# Designing a nanobody against a LysR family regulator

A binder to a polar, positively charged surface must pay for every group it takes out of water. That is the problem on this LysR family transcriptional regulator from Bacteroidota, where the site spans helices, short strands and loops.

The target sequence: MFDFRLKVFDTVAKRLNFTKAANELNITQPAVTKHIKEIELNFNIKLFERNGTKIKLTKAGEILLKYTEEILVMSQMC

The starting nanobody: QVQLQESGGGLVQAGGSLRLSCAASGNTDDIDIMGWYRQAPGKEREFVAAIRYDGDADYADSVKGRFTISRDNAKNTVYLQMNSLKPEDTAVYYCASDDDDYWGQGTQVTVSS

This is the structural model for those sequences.
């Protein structure tokens, strides 16, 4: 995986649950959190926000998800 | 399915403290966020506090500085330490998680003046 952090983000964005994403990817939940925080630090953005006991994408998260899906589709075509 | 069991409610005088517990059981593998809501008679349910698996906590403005949420991941249990209680905190407190829309049966907290 050339950019596993984008795959981690894509999975969290679709499940809206860090633990479900970790289970799907066969990694730990702290590893999922670390990868998301690394993306957020690199771009100085927040990707998720709280909604009670749930989470949702921020505007920046929605934008990144759109490009992430395009990048992942392009990498599979190659 | 996830089952949530609340405990620790009761009657306390204003300015007092209580500690609530919520134990999750059943299919808990996918729980990330656990937290608390409350509902006073004749009012809508309102958010109180939530905590992620990694310990990142969020609070309603009305309880910030007075309530502390924590969790023990080994026990799948979340705690709510309620300090400096006010009569306005009187409500049934419900535990909730992010895996399902299930919540517990609630535990009554009554704060007398």
């Amino acid at each position: 995986m050339f950019d596993f952090r984008l795959k981690v983000f894509d999975t969290v964005a679709k499940r809206l649950n860090f633990t479900k994403a970790a289970n799907e990817l066969n990694i730990t939940q702290p590893a999922v959190t670390k990868h998301i925080k690394e993306i957020e630090l690199n771009f100085n953005i927040k990707l998720f926000e709280r909604n009670g006991t749930k989470i949702k994408l921020t505007k920046a998260g929605e934008i990144l998800l759109k490009y992430t899906e395009e990048i992942l589709v392009m990498s599979q075509m190659c | 399915q996830v089952q949530l069991q609340e405990s620790g409610g009761g009657l306390v005088q204003a300015g007092g403290s209580l500690r609530l517990s919520c134990a999750a059981s059943g299919n808990t593998d996918d729980i990330d966020i656990m937290g608390w809501y409350r509902q006073a008679p004749g009012k809508e349910r309102e958010f109180v506090a939530a905590i992620r698996y990694d310990g990142d906590a969020d609070y309603a403005d009305s309880v910030k500085g007075r309530f502390t949420i924590s969790r023990d991941n080994a026990k799948n249990t979340v705690y709510l330490q309620m300090n400096s209680l006010k009569p306005e905190d009187t409500a049934v407190y419900y535990c909730a998680s992010d895996d399902d829309d299930y919540w517990g049966q609630g535990t009554q907290v009554t704060v007398s003046s």

Residues are numbered sequentially along each chain, without an antibody numbering scheme. All structures and effects here come from a model's predictions and have not been checked by experiment.

At the start, the nanobody's acidic side chains pair with target Lys20, Arg50 and Lys54, while its framework meets the loop at target Gly52 and Thr53. Each round edits the nanobody and is compared with the parent sequence, the best design so far.

## Round 1: Asp32 to Glu

Lengthening Asp32 to Glu in CDR1 is predicted to be damaging. The aspartate only grazes target Asn17, Phe18, Thr19 and Gln29, and with glutamate the model cannot place the nanobody reliably. The charge is the same, so the extra length may be the trouble.

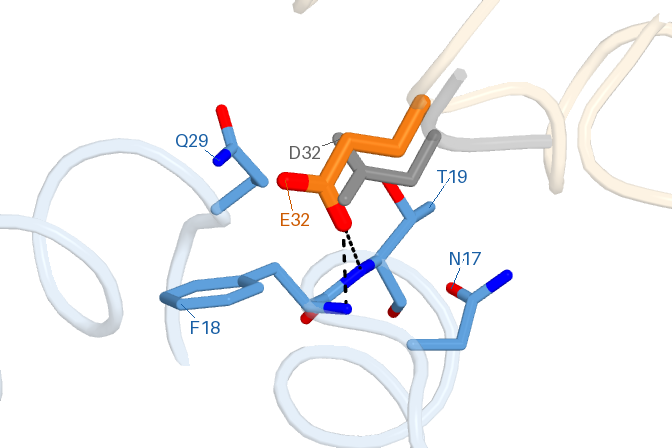
Asp32 to Glu near target Asn17, Phe18, Thr19 and Gln29, with the old side chain gray, the new one orange and target residues blue. Only one of the repeated predictions is pictured each time, with dashes for its possible hydrogen bonds; the description keeps to bonds found in a majority of the models.

## Round 2: Tyr53 to Ile, Asp98 to Tyr, Asp100 to Glu

With Tyr53 to Ile in CDR2, plus Asp98 to Tyr and Asp100 to Glu in CDR3, predicted binding is reduced. No dependable complex emerges. Binder Tyr53 and Asp100 have only marginal contacts, but Asp98 hydrogen bonds to target Asn17 and, through backbone, to Lys54, making its replacement a plausible suspect.

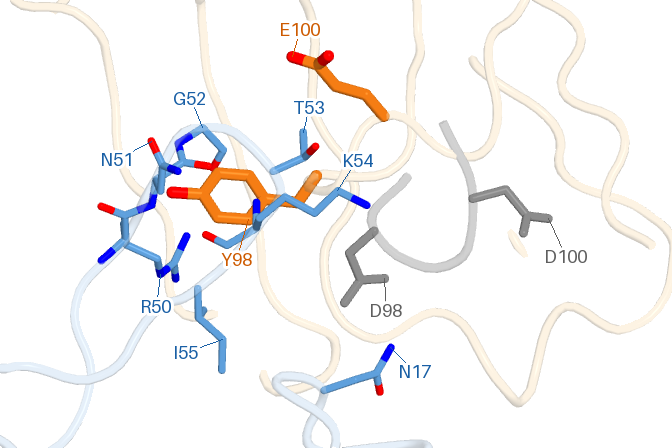
Asp98 to Tyr and Asp100 to Glu, overlaid on the earlier pose near target Asn17 and Lys54.

## Round 3: Ala50 to Leu, Asp54 to Ser

The CDR2 pair Ala50 to Leu and Asp54 to Ser is predicted to be damaging, and leaves the docking uncertain. Ala50 rests against target Thr53, where leucine may not fit. Asp54 merely skims target Gln29 and Thr33, though its loss could also contribute.

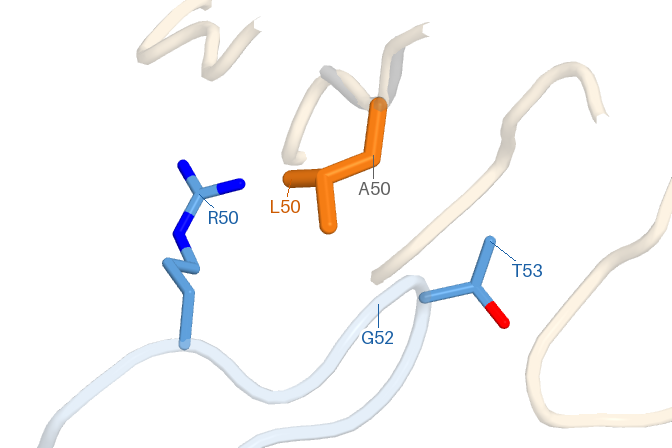
Ala50 to Leu, overlaid on the earlier pose near target Gly52 and Thr53.

## Round 4: Ile33 to Thr, Asp98 to Tyr

Combining Ile33 to Thr in CDR1 with Asp98 to Tyr reduces predicted binding. Ile33 lies against target Thr53 and Lys54, so both edits alter contacts with the same loop, and no clear arrangement results. Their individual effects cannot be separated.

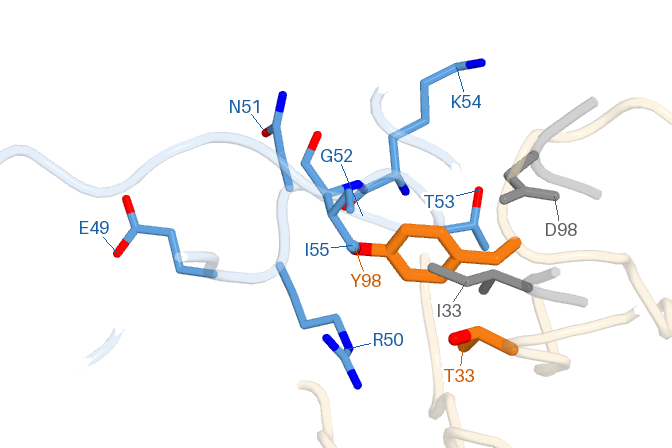
Asp98 to Tyr and Ile33 to Thr near target Thr53 and Lys54.

## Round 5: Asp29 to Asn, Gly35 to Ser

Asp29 to Asn and Gly35 to Ser, both in CDR1, are together predicted to be damaging. The model settles on no binding mode. Asp29 has a backbone hydrogen bond with target Asn23, which asparagine could in principle keep, while a side chain at Gly35 might crowd nearby target Thr53.

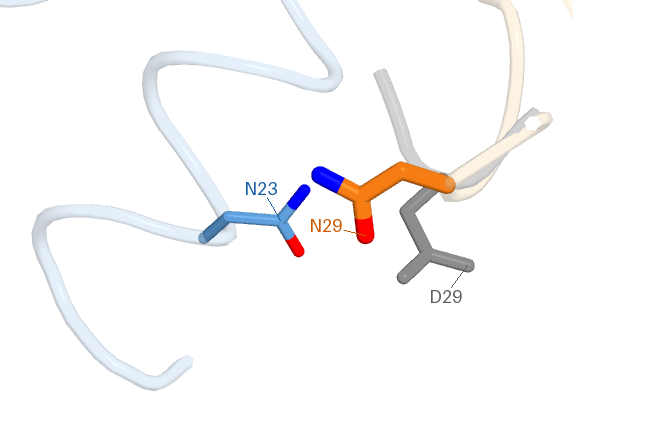
Asp29 to Asn, overlaid on the earlier pose near target Asn23.

## Round 6: Arg52 to Tyr

Changing Arg52 to Tyr in CDR2 improves predicted binding. The arginine touches target Phe18 and hydrogen bonds to Thr33, but also presses its positive charge against target Arg50. Tyrosine keeps the Arg50 contact, presumably without that repulsion, and hydrogen bonds to the backbone of target Gly52.

Elsewhere, binder Asp32 gains contact with target Asn17 and hydrogen bonds to Thr19, while binder Asp56 loses its backbone bond with Arg50. The Tyr52 design becomes the parent sequence.

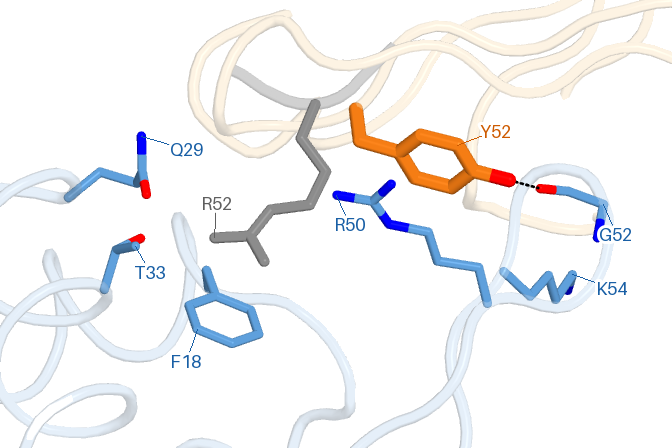
Arg52 to Tyr among target Phe18, Thr33, Arg50 and Gly52.

## Round 7: Tyr52 to His, Ser97 to Gly

Predicted binding is sharply reduced by Tyr52 to His with Ser97 to Gly, and the placement becomes unreliable. Histidine may be too short to bridge target Arg50 and Gly52 as tyrosine does. Ser97 hardly reaches target Thr53, but glycine could loosen CDR3.

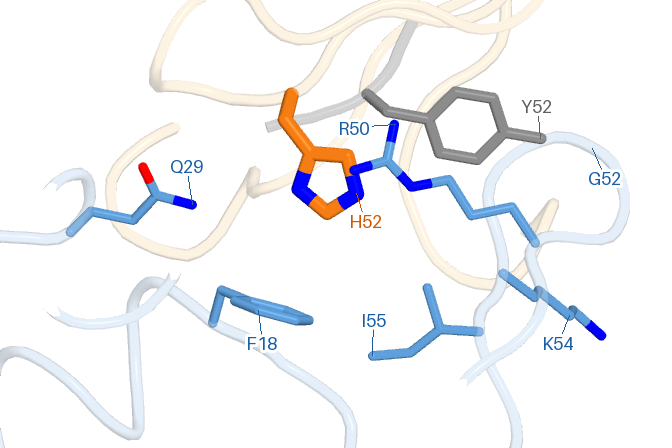
Tyr52 to His near target Arg50 and Gly52.

## Round 8: Asp54 to Glu, Ala96 to Asp

Asp54 to Glu, with Ala96 to Asp in CDR3, is predicted to be damaging. The longer acid at binder position 54 switches its salt bridge from target Arg50 to Lys37, and binder Tyr53 loses a backbone bond with target Gln29.

Where Ala96 only brushes target Thr53, aspartate hydrogen bonds to it and pairs with Lys54, and binder Ser97 adds a backbone bond to that lysine. These gains may not cover the losses in CDR2 or the cost of partly burying a charge.

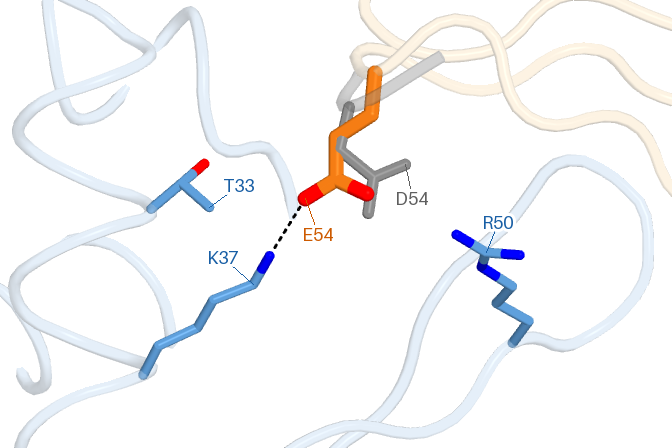
Asp54 to Glu near target Lys37 and Arg50.

## Round 9: Tyr52 to Phe, Tyr53 to Asn

Tyr52 to Phe alongside Tyr53 to Asn reduces predicted binding. Phenylalanine still lies against target Arg50 but has no hydroxyl for Gly52. Asn53 trades tyrosine's contacts with target Phe18 and Gln29 for a hydrogen bond to Thr19.

Binder Asp58 gains contact with Arg50, but Asp54 loses its salt bridge there, and binder Asp30 loses its bond to target Asn23. Either edit could be responsible.

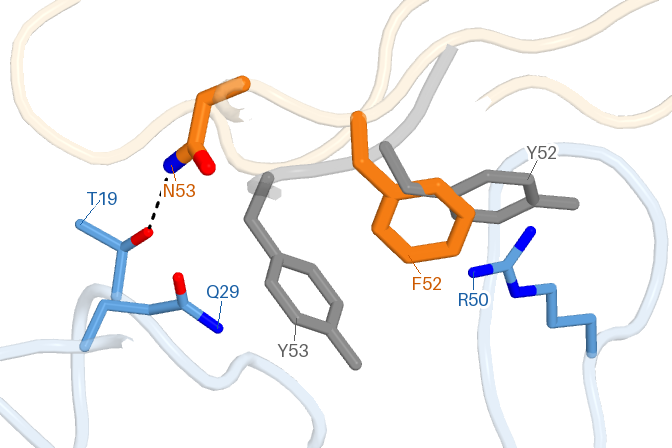
Tyr53 to Asn and Tyr52 to Phe near target Thr19, Gln29 and Arg50, with the old binder overlaid on the new pose.

## Round 10: Asp29 to His

Asp29 to His is predicted to be tolerated, with binding essentially unchanged. Both residues just skirt target Thr19 and Asn23, suggesting that this position now contributes little. The parent sequence keeps its aspartate.

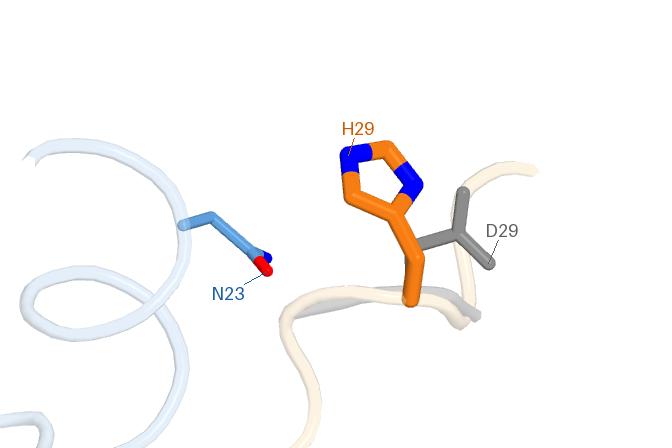
Asp29 to His near target Asn23.

## Round 11: Asp98 to Leu

On its own, Asp98 to Leu is predicted to be severely damaging. Leucine cannot reproduce the hydrogen bond to target Asn17, and the model finds no convincing complex. Together with the tyrosine variants, this suggests a need for a small polar or acidic side chain.

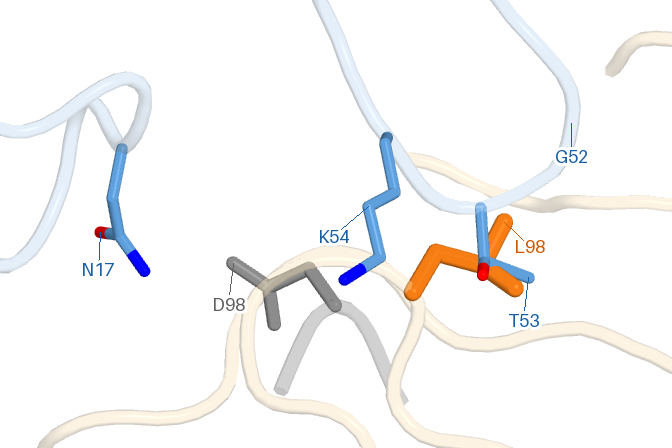
Asp98 to Leu, overlaid on the earlier pose near target Asn17 and Lys54.

## Round 12: Tyr53 to Leu, Asp56 to Ser

Predicted binding is improved by Tyr53 to Leu with Asp56 to Ser. Leucine still sits against target Gln29, but gives up the backbone bond there and the Phe18 contact. Serine replaces a salt bridge to target Arg50 with a hydrogen bond, and binder Asp32 loses some packing against target Phe18 and Thr19.

The contacts do not explain the gain, although thinning out the acids in CDR2 might ease their mutual repulsion. Both edits join the parent sequence.

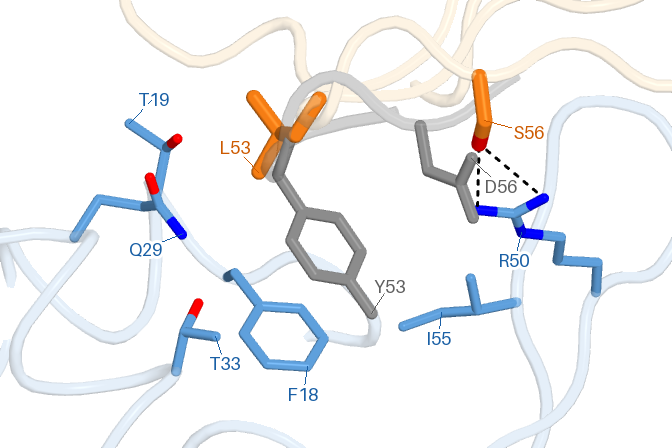
Tyr53 to Leu and Asp56 to Ser near target Phe18, Gln29 and Arg50.

## Round 13: Gly35 to Leu

Replacing Gly35 with Leu greatly reduces predicted binding and leaves no trustworthy docking. The glycine sits just within reach of target Thr53. Both this result and the earlier serine variant fit a position with little room for a side chain.

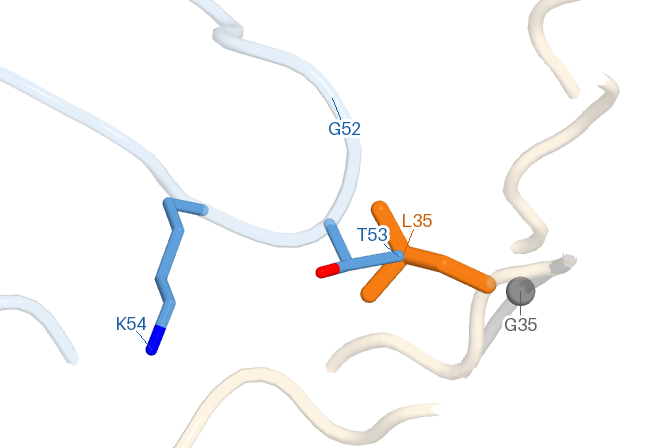
Gly35 to Leu, overlaid on the earlier pose near target Thr53.

## Round 14: Ile33 to Asn, Ala96 to Ser, Asp99 to Thr

The combination of Ile33 to Asn, Ala96 to Ser and Asp99 to Thr is predicted to be strongly advantageous. Asn33 drops isoleucine's contact with target Lys54, but stays against Thr53 and hydrogen bonds to its backbone. Ser96 also bonds to Thr53, without the charge that aspartate brought. In CDR3, Thr99 remains peripheral near target Lys20, as Asp99 is in the parent sequence.

Binder Asp98 now nestles against target Lys54, while binder Asp32 and Tyr37 lose packing with target Asn17 and Thr53, respectively. Neutral hydrogen bonding around Thr53 is a likely source of the gain, though no edit is tested alone. All three are carried forward.

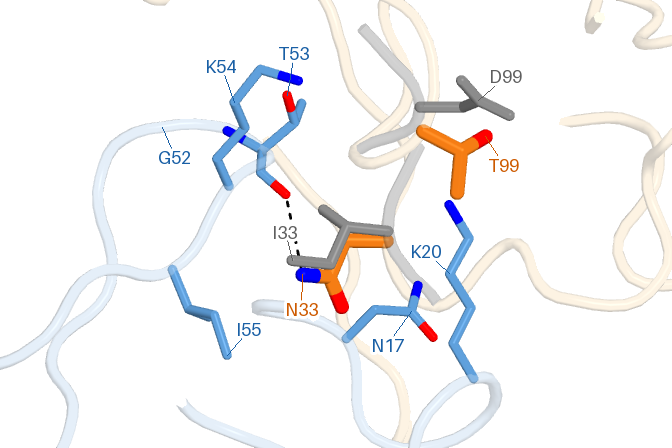
Ile33 to Asn and Asp99 to Thr near target Lys20, Thr53 and Lys54.

## Round 15: Leu53 to Pro

With Leu53 to Pro, predicted binding is heavily reduced. Leucine's contact with target Gln29 disappears and proline finds no lasting partner, although binder Ser97 gains a backbone bond with target Lys54. Proline's rigid ring may also distort CDR2.

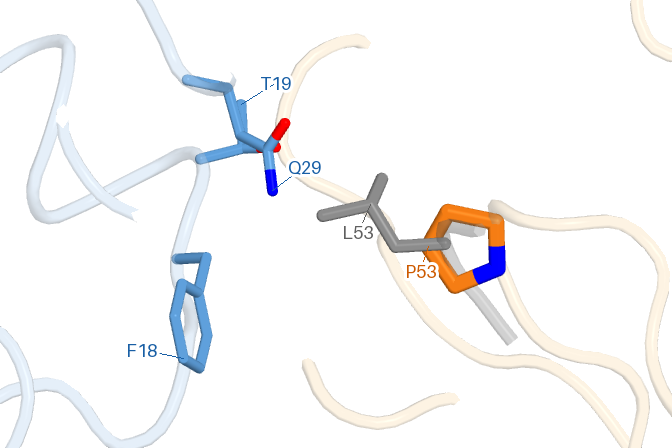
Leu53 to Pro near target Phe18, Thr19 and Gln29.

## Round 16: Ser96 to Pro

Ser96 to Pro is predicted to be highly damaging. The hydrogen bond to target Thr53 goes, and binder Asp98 loses its backbone bond and packing with target Lys54, suggesting that CDR3 shifts. New contacts from binder Asp32 to target Asn17 and Phe18 do not compensate.

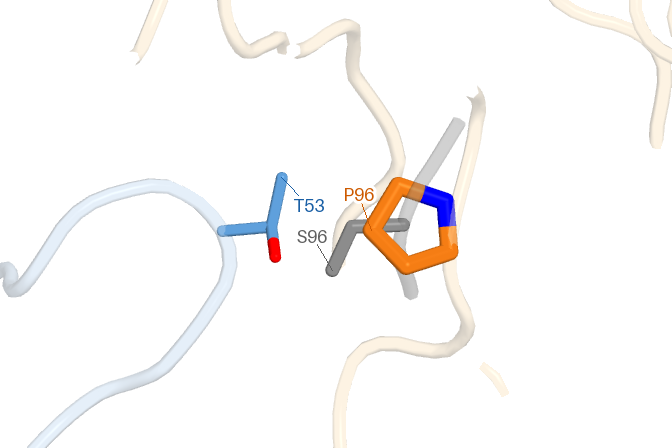
Ser96 to Pro near target Thr53.

## The final design

The best design comes from round 14 and carries Ile33 to Asn, Arg52 to Tyr, Tyr53 to Leu, Asp56 to Ser, Ala96 to Ser and Asp99 to Thr. Its interface is modelled confidently, and predicted binding is greatly improved over the start.

Its sequence: QVQLQESGGGLVQAGGSLRLSCAASGNTDDIDNMGWYRQAPGKEREFVAAIYLDGSADYADSVKGRFTISRDNAKNTVYLQMNSLKPEDTAVYYCSSDTDDYWGQGTQVTVSS

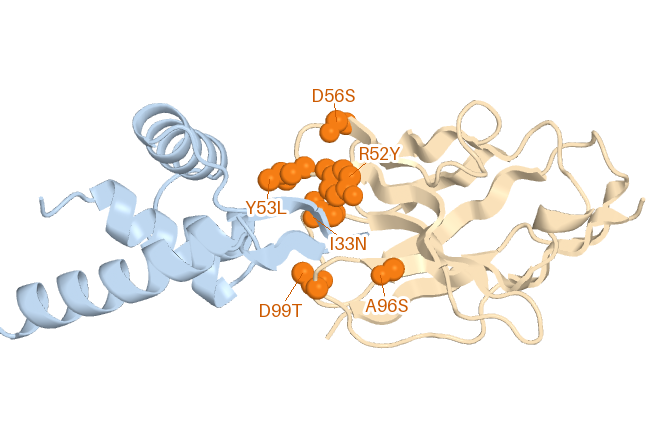
The final complex, with the target pale blue, the binder pale orange and side chains that differ from the start as orange spheres.

## What this target wants from a binder

The predictions favor neutral hydrogen bonding to the target's Gly52 and Thr53 loop, supplied by binder Asn33, Tyr37, Tyr52 and Ser96. Binder Phe47 and Ala50 provide close packing, and Gly35 appears to leave needed room.

At target Arg50, they favor tyrosine over arginine at binder position 52, supported by salt bridges from Asp54 and Asp58 and a hydrogen bond from Ser56. Binder Leu53 gives target Gln29 a nonpolar neighbor.

Short acids carry much of the rest. Binder Asp30 and Asp32 meet the stretch from target Asn17 to Lys20, Asp98 links target Asn17 and Lys54, and Asp101 pairs with that lysine.

The modelled results argue against a longer acid at binder position 32, bulk at 35, a hydrophobic residue at 98, and proline at 53 or 96. Even on this positively charged site, the favored design has fewer acids than the start, so where a charge sits seems to matter more than how many there are.